# Editing a nanobody against a DinB-like domain protein

The target is a DinB-like domain-containing protein from Bacillales; the stretch used here may be a single domain of it. The binder is a nanobody, a single antibody domain that reaches its target mostly through three variable loops, CDR1 to CDR3.

Target sequence: MKLVAFFPYRNDVRKILIPYLNQLTEEQWYATHPAHPNSIAWIVEHIARSEDEWINVISFKGTCQLSKTMDHPQQILQAYIDIRNQTDLKLNSMIYDEYAPAIQLPRFSDGWEPPSAPTLRWIFHHVFDHESYHVGQIGVIARLNGFPGPLF

Starting nanobody: QVQLQESGGGLVQAGDSLRLSCAASGRTFSIYAMGWFRQAPGKEREFVAASGKKTYYADSVKGRFTISRNNAKNTVYLQMNSLKPEDTAVYYCVAKVYGGLNVVEVEGLYDYWGQGTQVTVSS

Predicted complex (target, then binder):
């Protein structure tokens, strides 16, 4: 069984998010609020970079694939799209191994530890959950700044 | 778009101290963490120390090495005390940008690398 078979709906969130992001103005992308100081731009970049680092560096022992700088909303959105295209290629190329050992994780500076054994399957699961978590924050930031969030 | 310049390497005897410096220039506002990796001859690169929100050390250098930062000069320092022959290596300054995971010990996560400075500890 291919590893991708465990994640058939992984792209549903972004099917809604990408059109929503394409309609935002630059002002909306960078809007902040004291209750939630991170902008939508920061959050989308963070989703993309976290995916890059989890998959390409921690799991596959390579280097980051995304650009070191993302100075404009169009670049940030493109990075978000591009990193998932790479993730999908990796998922489609891999066979699920039920007996695969947990990947040795580095220490996180904030003391975070995974709640389950960090197998490769778990890491992909976490990447997709982490995306959905932050997409929820985008909806909150939009409402705090007086414009509609994405409809899920 | 960040340049890193190391200094302070050299030849010393076991038990001596050295202080390495690394100055960052360019887009320094984007830097989350600065730190040091080292590579001994015939060995893989290994993490030494990093300064981000907190300071982090490899177990092999804890208590002997101290990392510090001067934010106004965008400079990180590595004070190396009680040096041993096993500390002989090329020491690389590294910098990690904001936006990703809160991890400082993995060489693949660092975006910028200096050219390295040699530290040699004779017995």
């Amino acid at each position: 069984m291919k590893l991708v078979a465990f994640f058939p709906y992984r792209n549903d969130v972004r099917k809604i998010l990408i059109p929503y992001l394409n309609q935002l103005t630059e002002e909306q992308w960078y809007a902040t609020h004291p209750a939630h100081p991170n902008s939508i731009a920061w959050i989308v970049e963070h989703i993309a970079r976290s995916e890059d680092e989890w998959i390409n560096v921690i799991s596959f022992k390579g280097t980051c694939q995304l650009s070191k700088t993302m100075d404009h909303p169009q670049q940030i959105l493109q990075a978000y799209i591009d990193i998932r295209n790479q993730t999908d290629l990796k998922l489609n190329s891999m066979i699920y191994d039920e007996y695969a050992p947990a990947i040795q994780l580095p220490r996180f500076s904030d003391g975070w530890e995974p709640p389950s054994a960090p197998t490769l399957r778990w890491i992909f699961h976490h990447v997709f959950d982490h995306e959905s978590y932050h997409v929820g924050q985008i909806g909150v930031i939009a409402r705090l700044n007086g414009f509609p969030g994405p409809l899920f | 778009q960040v340049q890193l310049q190391e200094s302070g390497g050299g030849l010393v005897q076991a038990g001596d101290s050295l202080r390495l410096s690394c100055a960052a220039s360019g887009r320094t506002f984007s830097i989350y963490a600065m730190g040091w990796f080292r590579q001994a001859p015939g060995k893989e690169r290994e993490f030494v120390a990093a300064s981000g929100k907190k300071t982090y050390y490899a177990d092999s250098v804890k208590g002997r090495f101290t990392i510090s930062r001067n934010n106004a000069k965008n400079t990180v320092y590595l004070q190396m005390n009680s040096l041993k022959p096993e500390d002989t290596a090329v020491y690389y300054c590294v910098a990690k940008v904001y936006g990703g995971l809160n991890v400082v010990e993995v060489e693949g996560l660092y975006d910028y690398w200096g050219q390295g400075t040699q530290v040699t500890v004779s017995s």

Residues are numbered sequentially along each chain as shown. The structures and the binding outcomes below all come from computation; nothing here was measured in a laboratory.

The target site combines helices and loops. Its helical part includes Trp42, Glu45, His46, Arg49, Ser50, Glu53, Trp54, Val57 and Ile58. Around it lie loop residues Gly62 to Cys64, Lys68 to Asp71, and Pro106 to Asp110. Greasy patches therefore sit close to charges of both signs.

In the starting model, the nanobody's CDR3 does most of the work. Its Leu101 packs among target residues Ser50, Glu53, Trp54 and Phe108, while its Val103 and Val106 cover Pro106. Binder Lys96 pairs with target Glu53, binder Glu105 with target Arg107, and Arg27 in CDR1 with target Asp71.

Each variant below carries two edits and is compared with the current lead, the best design so far.

## Gly100Ser and Gly108Glu

It is Gly100Ser and Gly108Glu, both in CDR3, whose consequences for binding are reported here: predicted binding worsens greatly, and the lead stays. Gly100 had lain lightly against the target's first helix near His46 and Glu53, and Gly108 near Val57 and Gly62. The variant's model gave no trustworthy placement, so its new contacts can't be read. One possible reason is that glutamate is too bulky and charged for a spot that held no side chain.

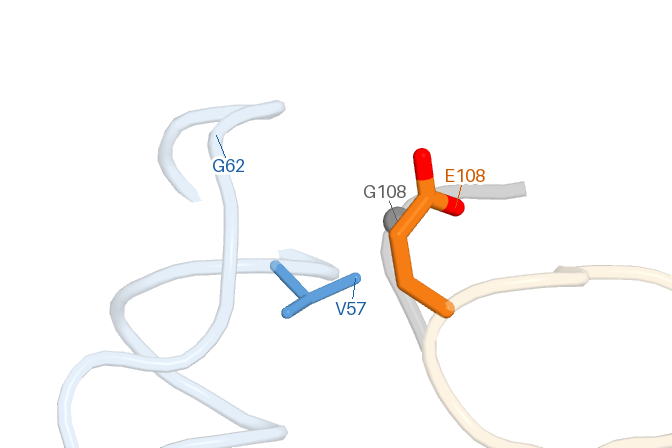
Gly108Glu beside target residues Val57 and Gly62, with the old side chain in gray, the new one in orange and the target's residues in blue. Dashes in these pictures mark polar contacts in a single prediction; only those that persist from model to model count as bonds in the text.

## Gly100Asp and Asn102Tyr

It seems that Gly100Asp and Asn102Tyr, when placed together in the current lead, are strongly unfavorable to predicted binding, so neither was kept. In the lead, Asn102 in CDR3 joins the target's Ser109 through backbone hydrogen bonds. The model could not place this variant reliably, leaving the fate of those bonds unknown. Tyrosine's much larger side chain may not fit where asparagine did.

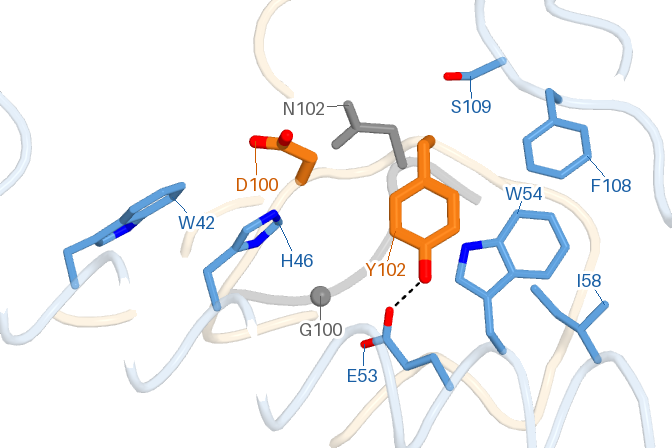
Asn102Tyr and Gly100Asp near target residues His46, Glu53, Phe108 and Ser109.

## Gly100Ala and Tyr112Trp

With Gly100Ala and Tyr112Trp in place, the binder is predicted to match the current lead, which stays unchanged. Ala100 now packs on target Arg49 and Ser50, and Trp112 keeps Tyr112's packing on Lys68. Nearby, binder Tyr98 gains contact with target Glu45 and His46, and Asn102 with Asp110, while Leu101 loses Ser50. A methyl group is a small addition, which may be why the site tolerates it.

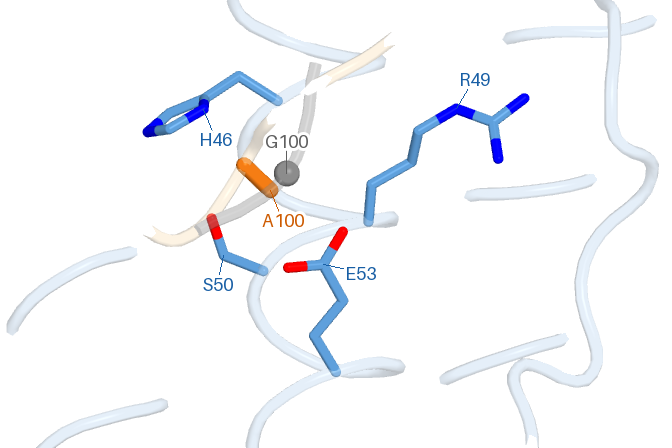
Gly100Ala beside target residues His46, Arg49, Ser50 and Glu53.

## Arg27Leu and Gly100Asp

It is Arg27Leu in CDR1 and Gly100Asp in CDR3 whose consequences for binding are reported here: the prediction is much worse, and the lead stands. Arg27 had packed on the target's Thr69 and formed a salt bridge with Asp71. No dependable pose emerged for the variant, but leucine has no charge with which to replace that bridge, a likely part of the loss. Asp100 may contribute too; the pair can't be separated.

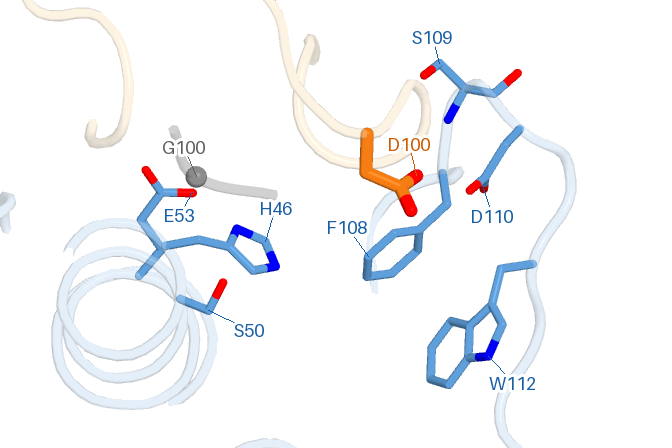
Gly100Asp laid onto the earlier design's pose, near target residues His46, Ser50, Glu53 and Ser109.

## Asn102Asp and Val103Leu

It seems that Asn102Asp and Val103Leu, neighbors in CDR3, are strongly unfavorable to predicted binding when placed in the current lead, and they were dropped. Asn102 had held Ser109 through its backbone, while Val103 packed on the target's Pro106 and Phe108. The replacements could not be positioned with confidence. Aspartate puts a negative charge close to the target's own Asp110, so repulsion is a plausible cause.

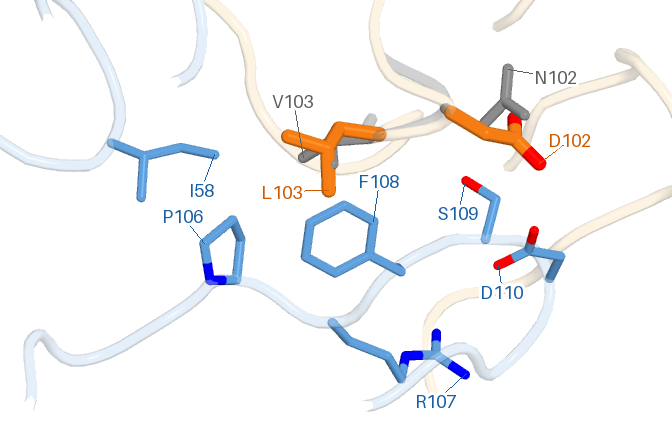
Asn102Asp and Val103Leu near target residues Pro106, Phe108, Ser109 and Asp110.

## Leu101Ile and Val106Ser

With Leu101Ile and Val106Ser in place, the binder is predicted to underperform the current lead, which is retained. Ile101 keeps all of Leu101's contacts, including its backbone hydrogen bond to target Glu53, and adds packing on Ile58. Ser106, however, only grazes Pro106, where valine had packed. The contacts point toward position 106: serine is smaller and more polar, so it probably covers a greasy surface less well.

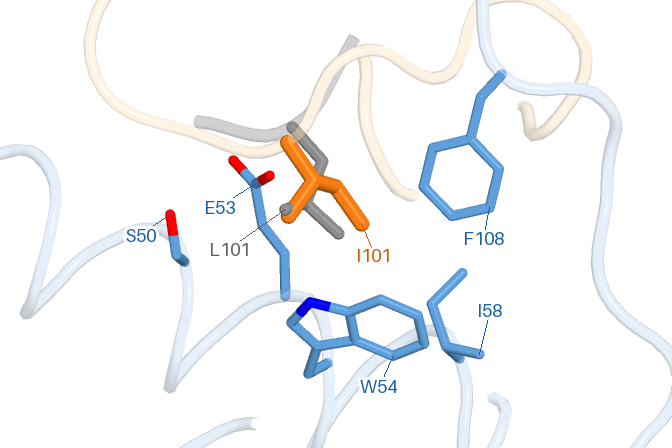
Leu101Ile among target residues Ser50, Glu53, Trp54, Ile58 and Phe108.

## Leu101Phe and Val103Leu

It is Leu101Phe and Val103Leu whose consequences for binding are reported here: predicted binding falls sharply, and the lead is unchanged. Both positions face greasy parts of the target, Leu101 against Trp54 and Phe108, Val103 against Pro106 and Phe108. Both edits stay greasy, yet the model found no convincing pose. Size is the likelier problem, since each new side chain is larger than the old, though the two effects can't be told apart.

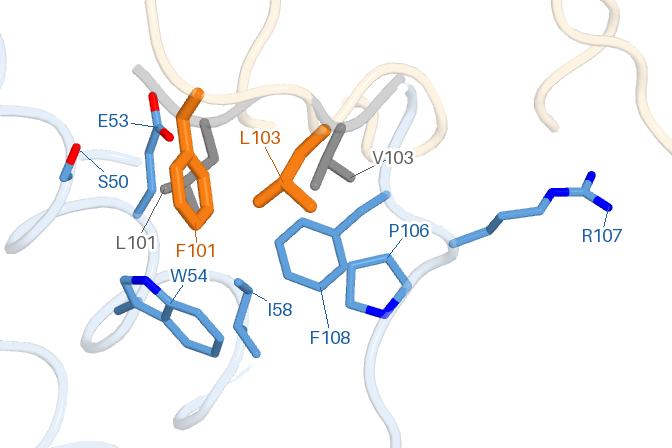
Leu101Phe and Val103Leu near target residues Trp54, Ile58, Pro106 and Phe108.

## Val97Lys and Leu109Gly

It seems that Val97Lys and Leu109Gly, when placed in the current lead, are strongly unfavorable to predicted binding, and neither is carried forward. Val97 had only light contact with target Arg49 and Lys68, whereas Leu109 packed on Glu53 and Val57. The variant's pose is too uncertain to interpret. Glycine has no side chain to cover Val57, which may explain some of the drop.

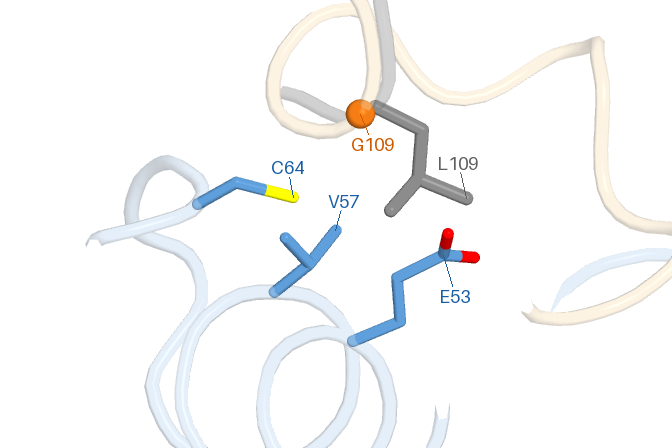
Leu109Gly beside target residues Glu53, Val57 and Cys64.

## Gly108Asp and Asp111Glu

With Gly108Asp and Asp111Glu in place, the binder is predicted to fall far behind the current lead, which remains. Here the model does show contacts. Asp108 stays as loosely placed as the glycine was, near target Val57 and Cys64. Glu111 still packs on Lys68 but loses its backbone hydrogen bond to it. Binder Arg27 also loses its salt bridge with Asp71, while Lys53 and Lys54 gain contacts around Ser109 to Gly111. These mixed changes don't fully explain so large a drop.

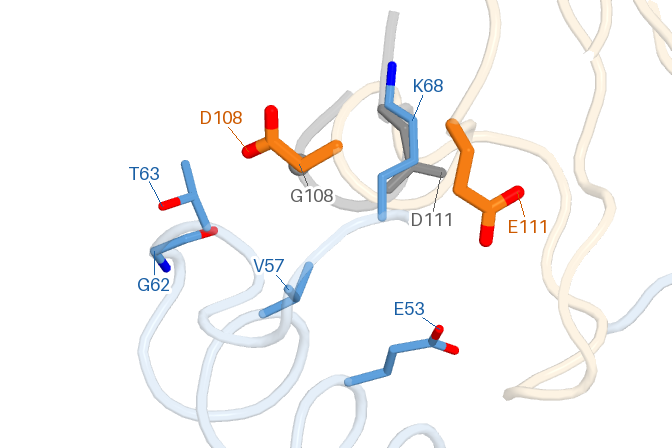
Gly108Asp and Asp111Glu near target residues Val57, Gly62, Thr63 and Lys68.

## Arg27Leu and Leu109His

It is Arg27Leu and Leu109His whose consequences for binding are reported here: binding is predicted to be much worse, so the lead holds its place. The edits touch separate areas, Arg27 at target Asp71 and Leu109 at Glu53 and Val57. The variant has no pose firm enough to show what replaced those contacts. Histidine is more polar than leucine, and so probably a poorer partner for Val57, but the loss of Arg27 could matter as much.

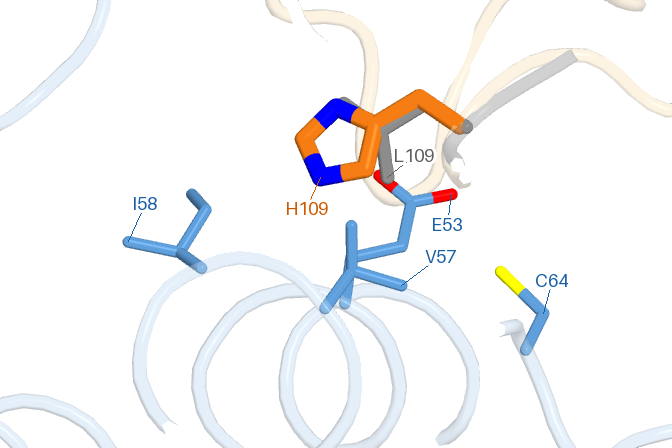
Leu109His laid onto the earlier design's pose, beside target residues Glu53, Val57, Ile58 and Cys64.

## Tyr57Trp and Glu105Tyr

It seems that Tyr57Trp in CDR2 and Glu105Tyr in CDR3, when placed in the current lead, are unfavorable to predicted binding; both were set aside. Tyr57 had only brushed target Arg107, and Trp57 makes no lasting contact. Tyr105 still packs on Arg107, but an uncharged side chain can't keep glutamate's salt bridge, a probable reason for the decline. A new backbone hydrogen bond from binder Val104 to Ser109 did not make up for it in the prediction.

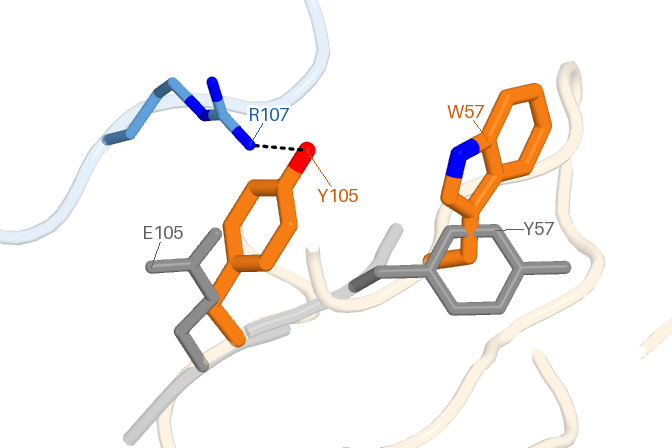
Glu105Tyr and Tyr57Trp around target residue Arg107.

## Gly99Gln and Leu109Val

With Gly99Gln and Leu109Val in place, the binder is predicted to outbind the current lead, and this variant becomes the new lead. Gln99 keeps the backbone hydrogen bond to target His46, and its side chain now packs on Trp42, a surface glycine had no side chain to reach. Val109 still packs on Glu53 but gives up Val57. Elsewhere in CDR3, Tyr98 gains Glu45, Asn102 gains Asp110, and Gly108 pairs with Cys64 through the backbone. The added reach to Trp42 may help, but the edits were not tested separately.

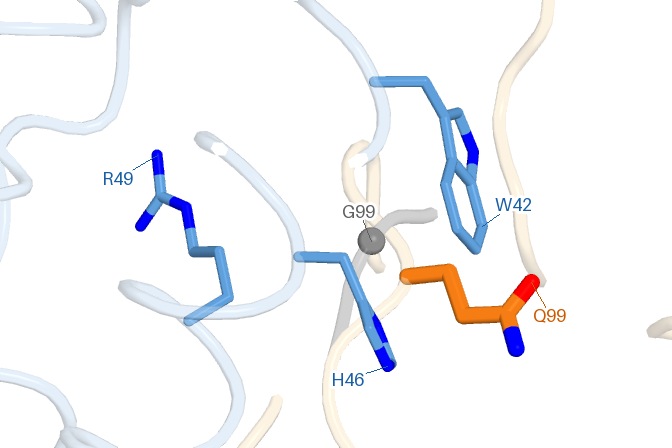
Gly99Gln beside target residues Trp42, His46 and Arg49.

## Tyr56Trp and Lys96Arg

It is Tyr56Trp in CDR2 and Lys96Arg in CDR3 whose consequences for binding are reported here: predicted binding holds about level, and the lead with Gln99 and Val109 stays. Trp56 packs on the target's Ser109, as tyrosine did. Arg96 keeps the salt bridge with Glu53 but also lies near Arg49, which has the same charge. Preserving the positive charge opposite Glu53 may account for the steady result.

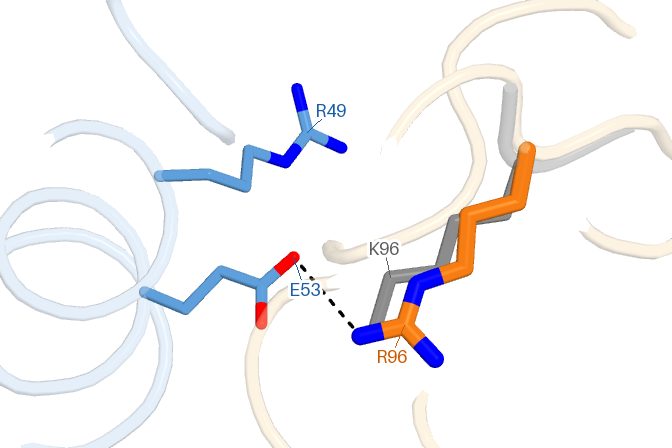
Lys96Arg between target residues Arg49 and Glu53.

## Tyr56Leu and Leu101Val

It seems that Tyr56Leu and Leu101Val, when placed in the current lead, are favorable to predicted binding, so both are carried forward. Leu56 packs on target Arg107 instead of Ser109. Val101 keeps every contact of Leu101, from Ser50 and Trp54 to Phe108, along with the backbone bond to Glu53. Binder Glu105 also gains packing on Pro106 and a side-chain hydrogen bond to Arg107's backbone. The greasy pocket evidently accepts a smaller side chain, but the gain can't be assigned to either edit.

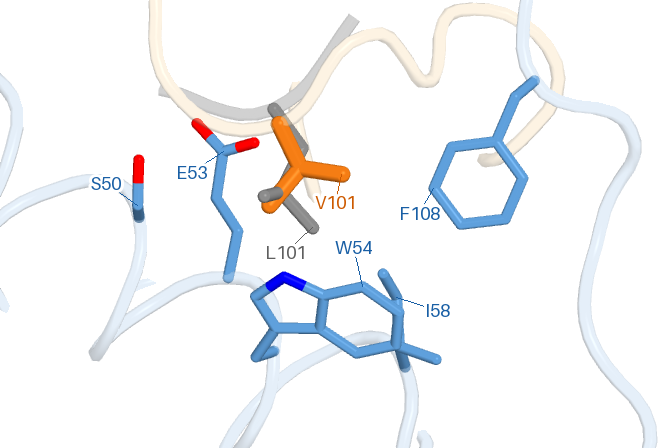
Leu101Val among target residues Ser50, Glu53, Trp54, Ile58 and Phe108.

## Val101Ile and Val106Gly

With Val101Ile and Val106Gly in place, the binder is predicted to underperform the current lead by a wide margin, and the lead is kept. Ile101 retains all of Val101's contacts. Gly106 makes no stable contact, where valine had packed on the target's Val57 and Pro106. Arg27's salt bridge and some packing by Glu105 and Val109 disappear as well. Glycine's missing side chain is the most visible likely cause.

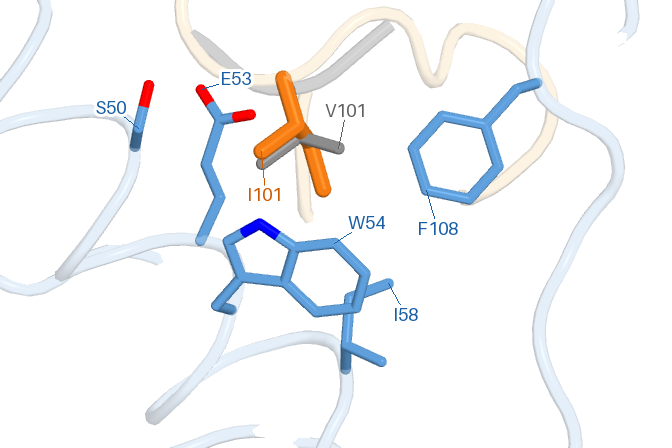
Val101Ile among target residues Ser50, Glu53, Trp54, Ile58 and Phe108.

## Arg27Lys and Tyr98Lys

It is Arg27Lys and Tyr98Lys whose consequences for binding are reported here: predicted binding worsens, and the lead does not change. Lys27 keeps the positive charge but no longer holds target Asp71 steadily. Tyr98 had packed on Glu45, Arg49 and Thr69; Lys98 keeps only Arg49, a residue of like charge. That repulsion may contribute to the loss.

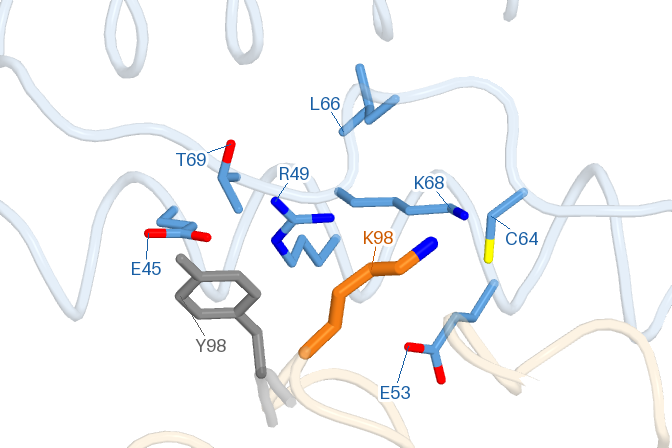
Tyr98Lys near target residues Glu45, Arg49, Lys68 and Thr69.

## Leu56Phe and Val103Thr

It seems that Leu56Phe and Val103Thr, when placed in the current lead, are unfavorable to predicted binding, and they go no further. Phe56 trades packing on target Arg107 for Phe108 and Ser109. Thr103 keeps Pro106 and adds a side-chain hydrogen bond to Arg107's backbone, but loses Phe108. Threonine is more polar than valine, which may make it a weaker match for this greasy patch.

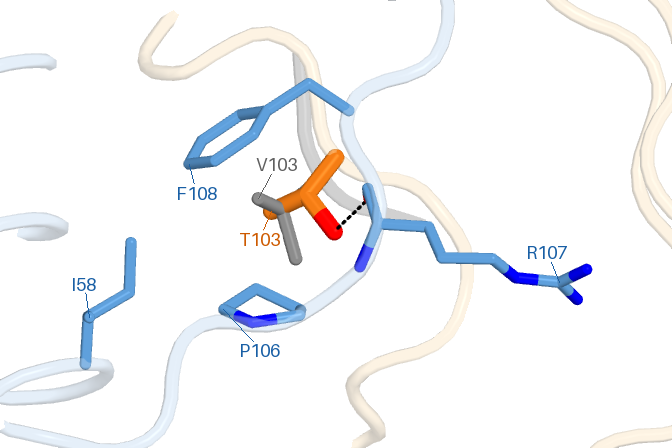
Val103Thr near target residues Ile58, Pro106, Arg107 and Phe108.

## Tyr98His and Val101Phe

With Tyr98His and Val101Phe in place, the binder is predicted to fall far short of the current lead, which stands. His98 keeps target Arg49 but loses Glu45 and Thr69. Phe101 keeps Trp54, Phe108 and the backbone bond to Glu53, yet no longer packs on Ser50 or Ile58. Phenylalanine is probably too large to settle where valine did.

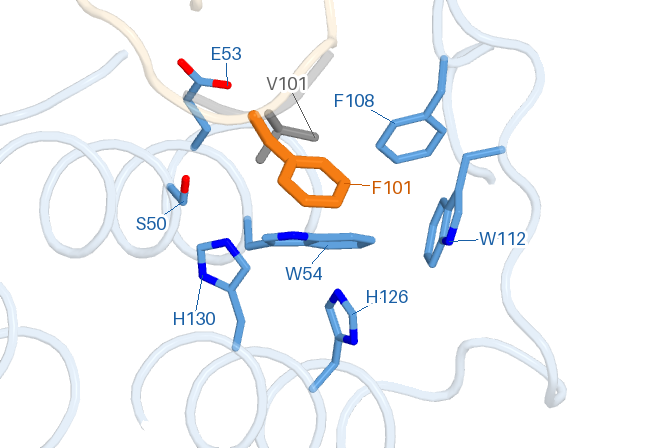
Val101Phe near target residues Ser50, Glu53, Trp54 and Phe108.

## The final design

The overall best is the lead that carries Tyr56Leu, Gly99Gln, Leu101Val and Leu109Val. It is predicted to bind far better than the starting nanobody, with a confidently modelled interface. Whether it binds in reality is unknown.

Final nanobody: QVQLQESGGGLVQAGDSLRLSCAASGRTFSIYAMGWFRQAPGKEREFVAASGKKTLYADSVKGRFTISRNNAKNTVYLQMNSLKPEDTAVYYCVAKVYQGVNVVEVEGVYDYWGQGTQVTVSS

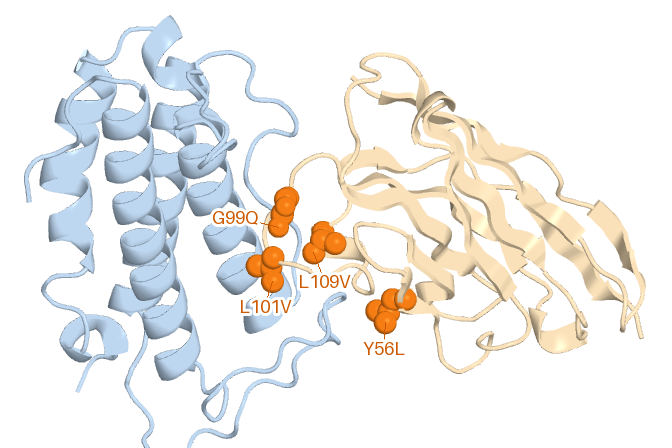
The whole final complex, with the target in pale blue, the binder in pale orange and the side chains that differ from the start as orange spheres.

## What this target wants from a binder

The predictions favor a CDR3 that fills the target's greasy patches with compact side chains. At binder position 101, valine and leucine serve well against Trp54, Ile58 and Phe108. Isoleucine makes the same contacts, but it was tried only alongside a weakened position 106, so its own effect is unclear. Phenylalanine appeared only in variants that fared much worse. Valine is also the favored choice at 103 and 106, facing Pro106 with Phe108 or Val57. At 109, leucine or valine is preferred to glycine or histidine.

Charges need matching partners. The models favor arginine at 27 for target Asp71, lysine or arginine at 96 for Glu53, and glutamate at 105 for Arg107. Tyrosine at 98 looks better than lysine or histidine beside Arg49, and aspartate at 111 better than glutamate beside Lys68.

Tight spots call for restraint. Position 108 is best left as glycine, since both acidic replacements came with large predicted losses. Position 100 accepts glycine or alanine, while serine and aspartate appeared only in failing pairs. Asparagine suits 102, where the backbone meets Ser109. Glutamine at 99 can reach Trp42, and position 56 is more forgiving, with leucine in the best design.

Because every variant paired two edits, most of these preferences are shared verdicts. Testing the edits singly would show which ones matter most.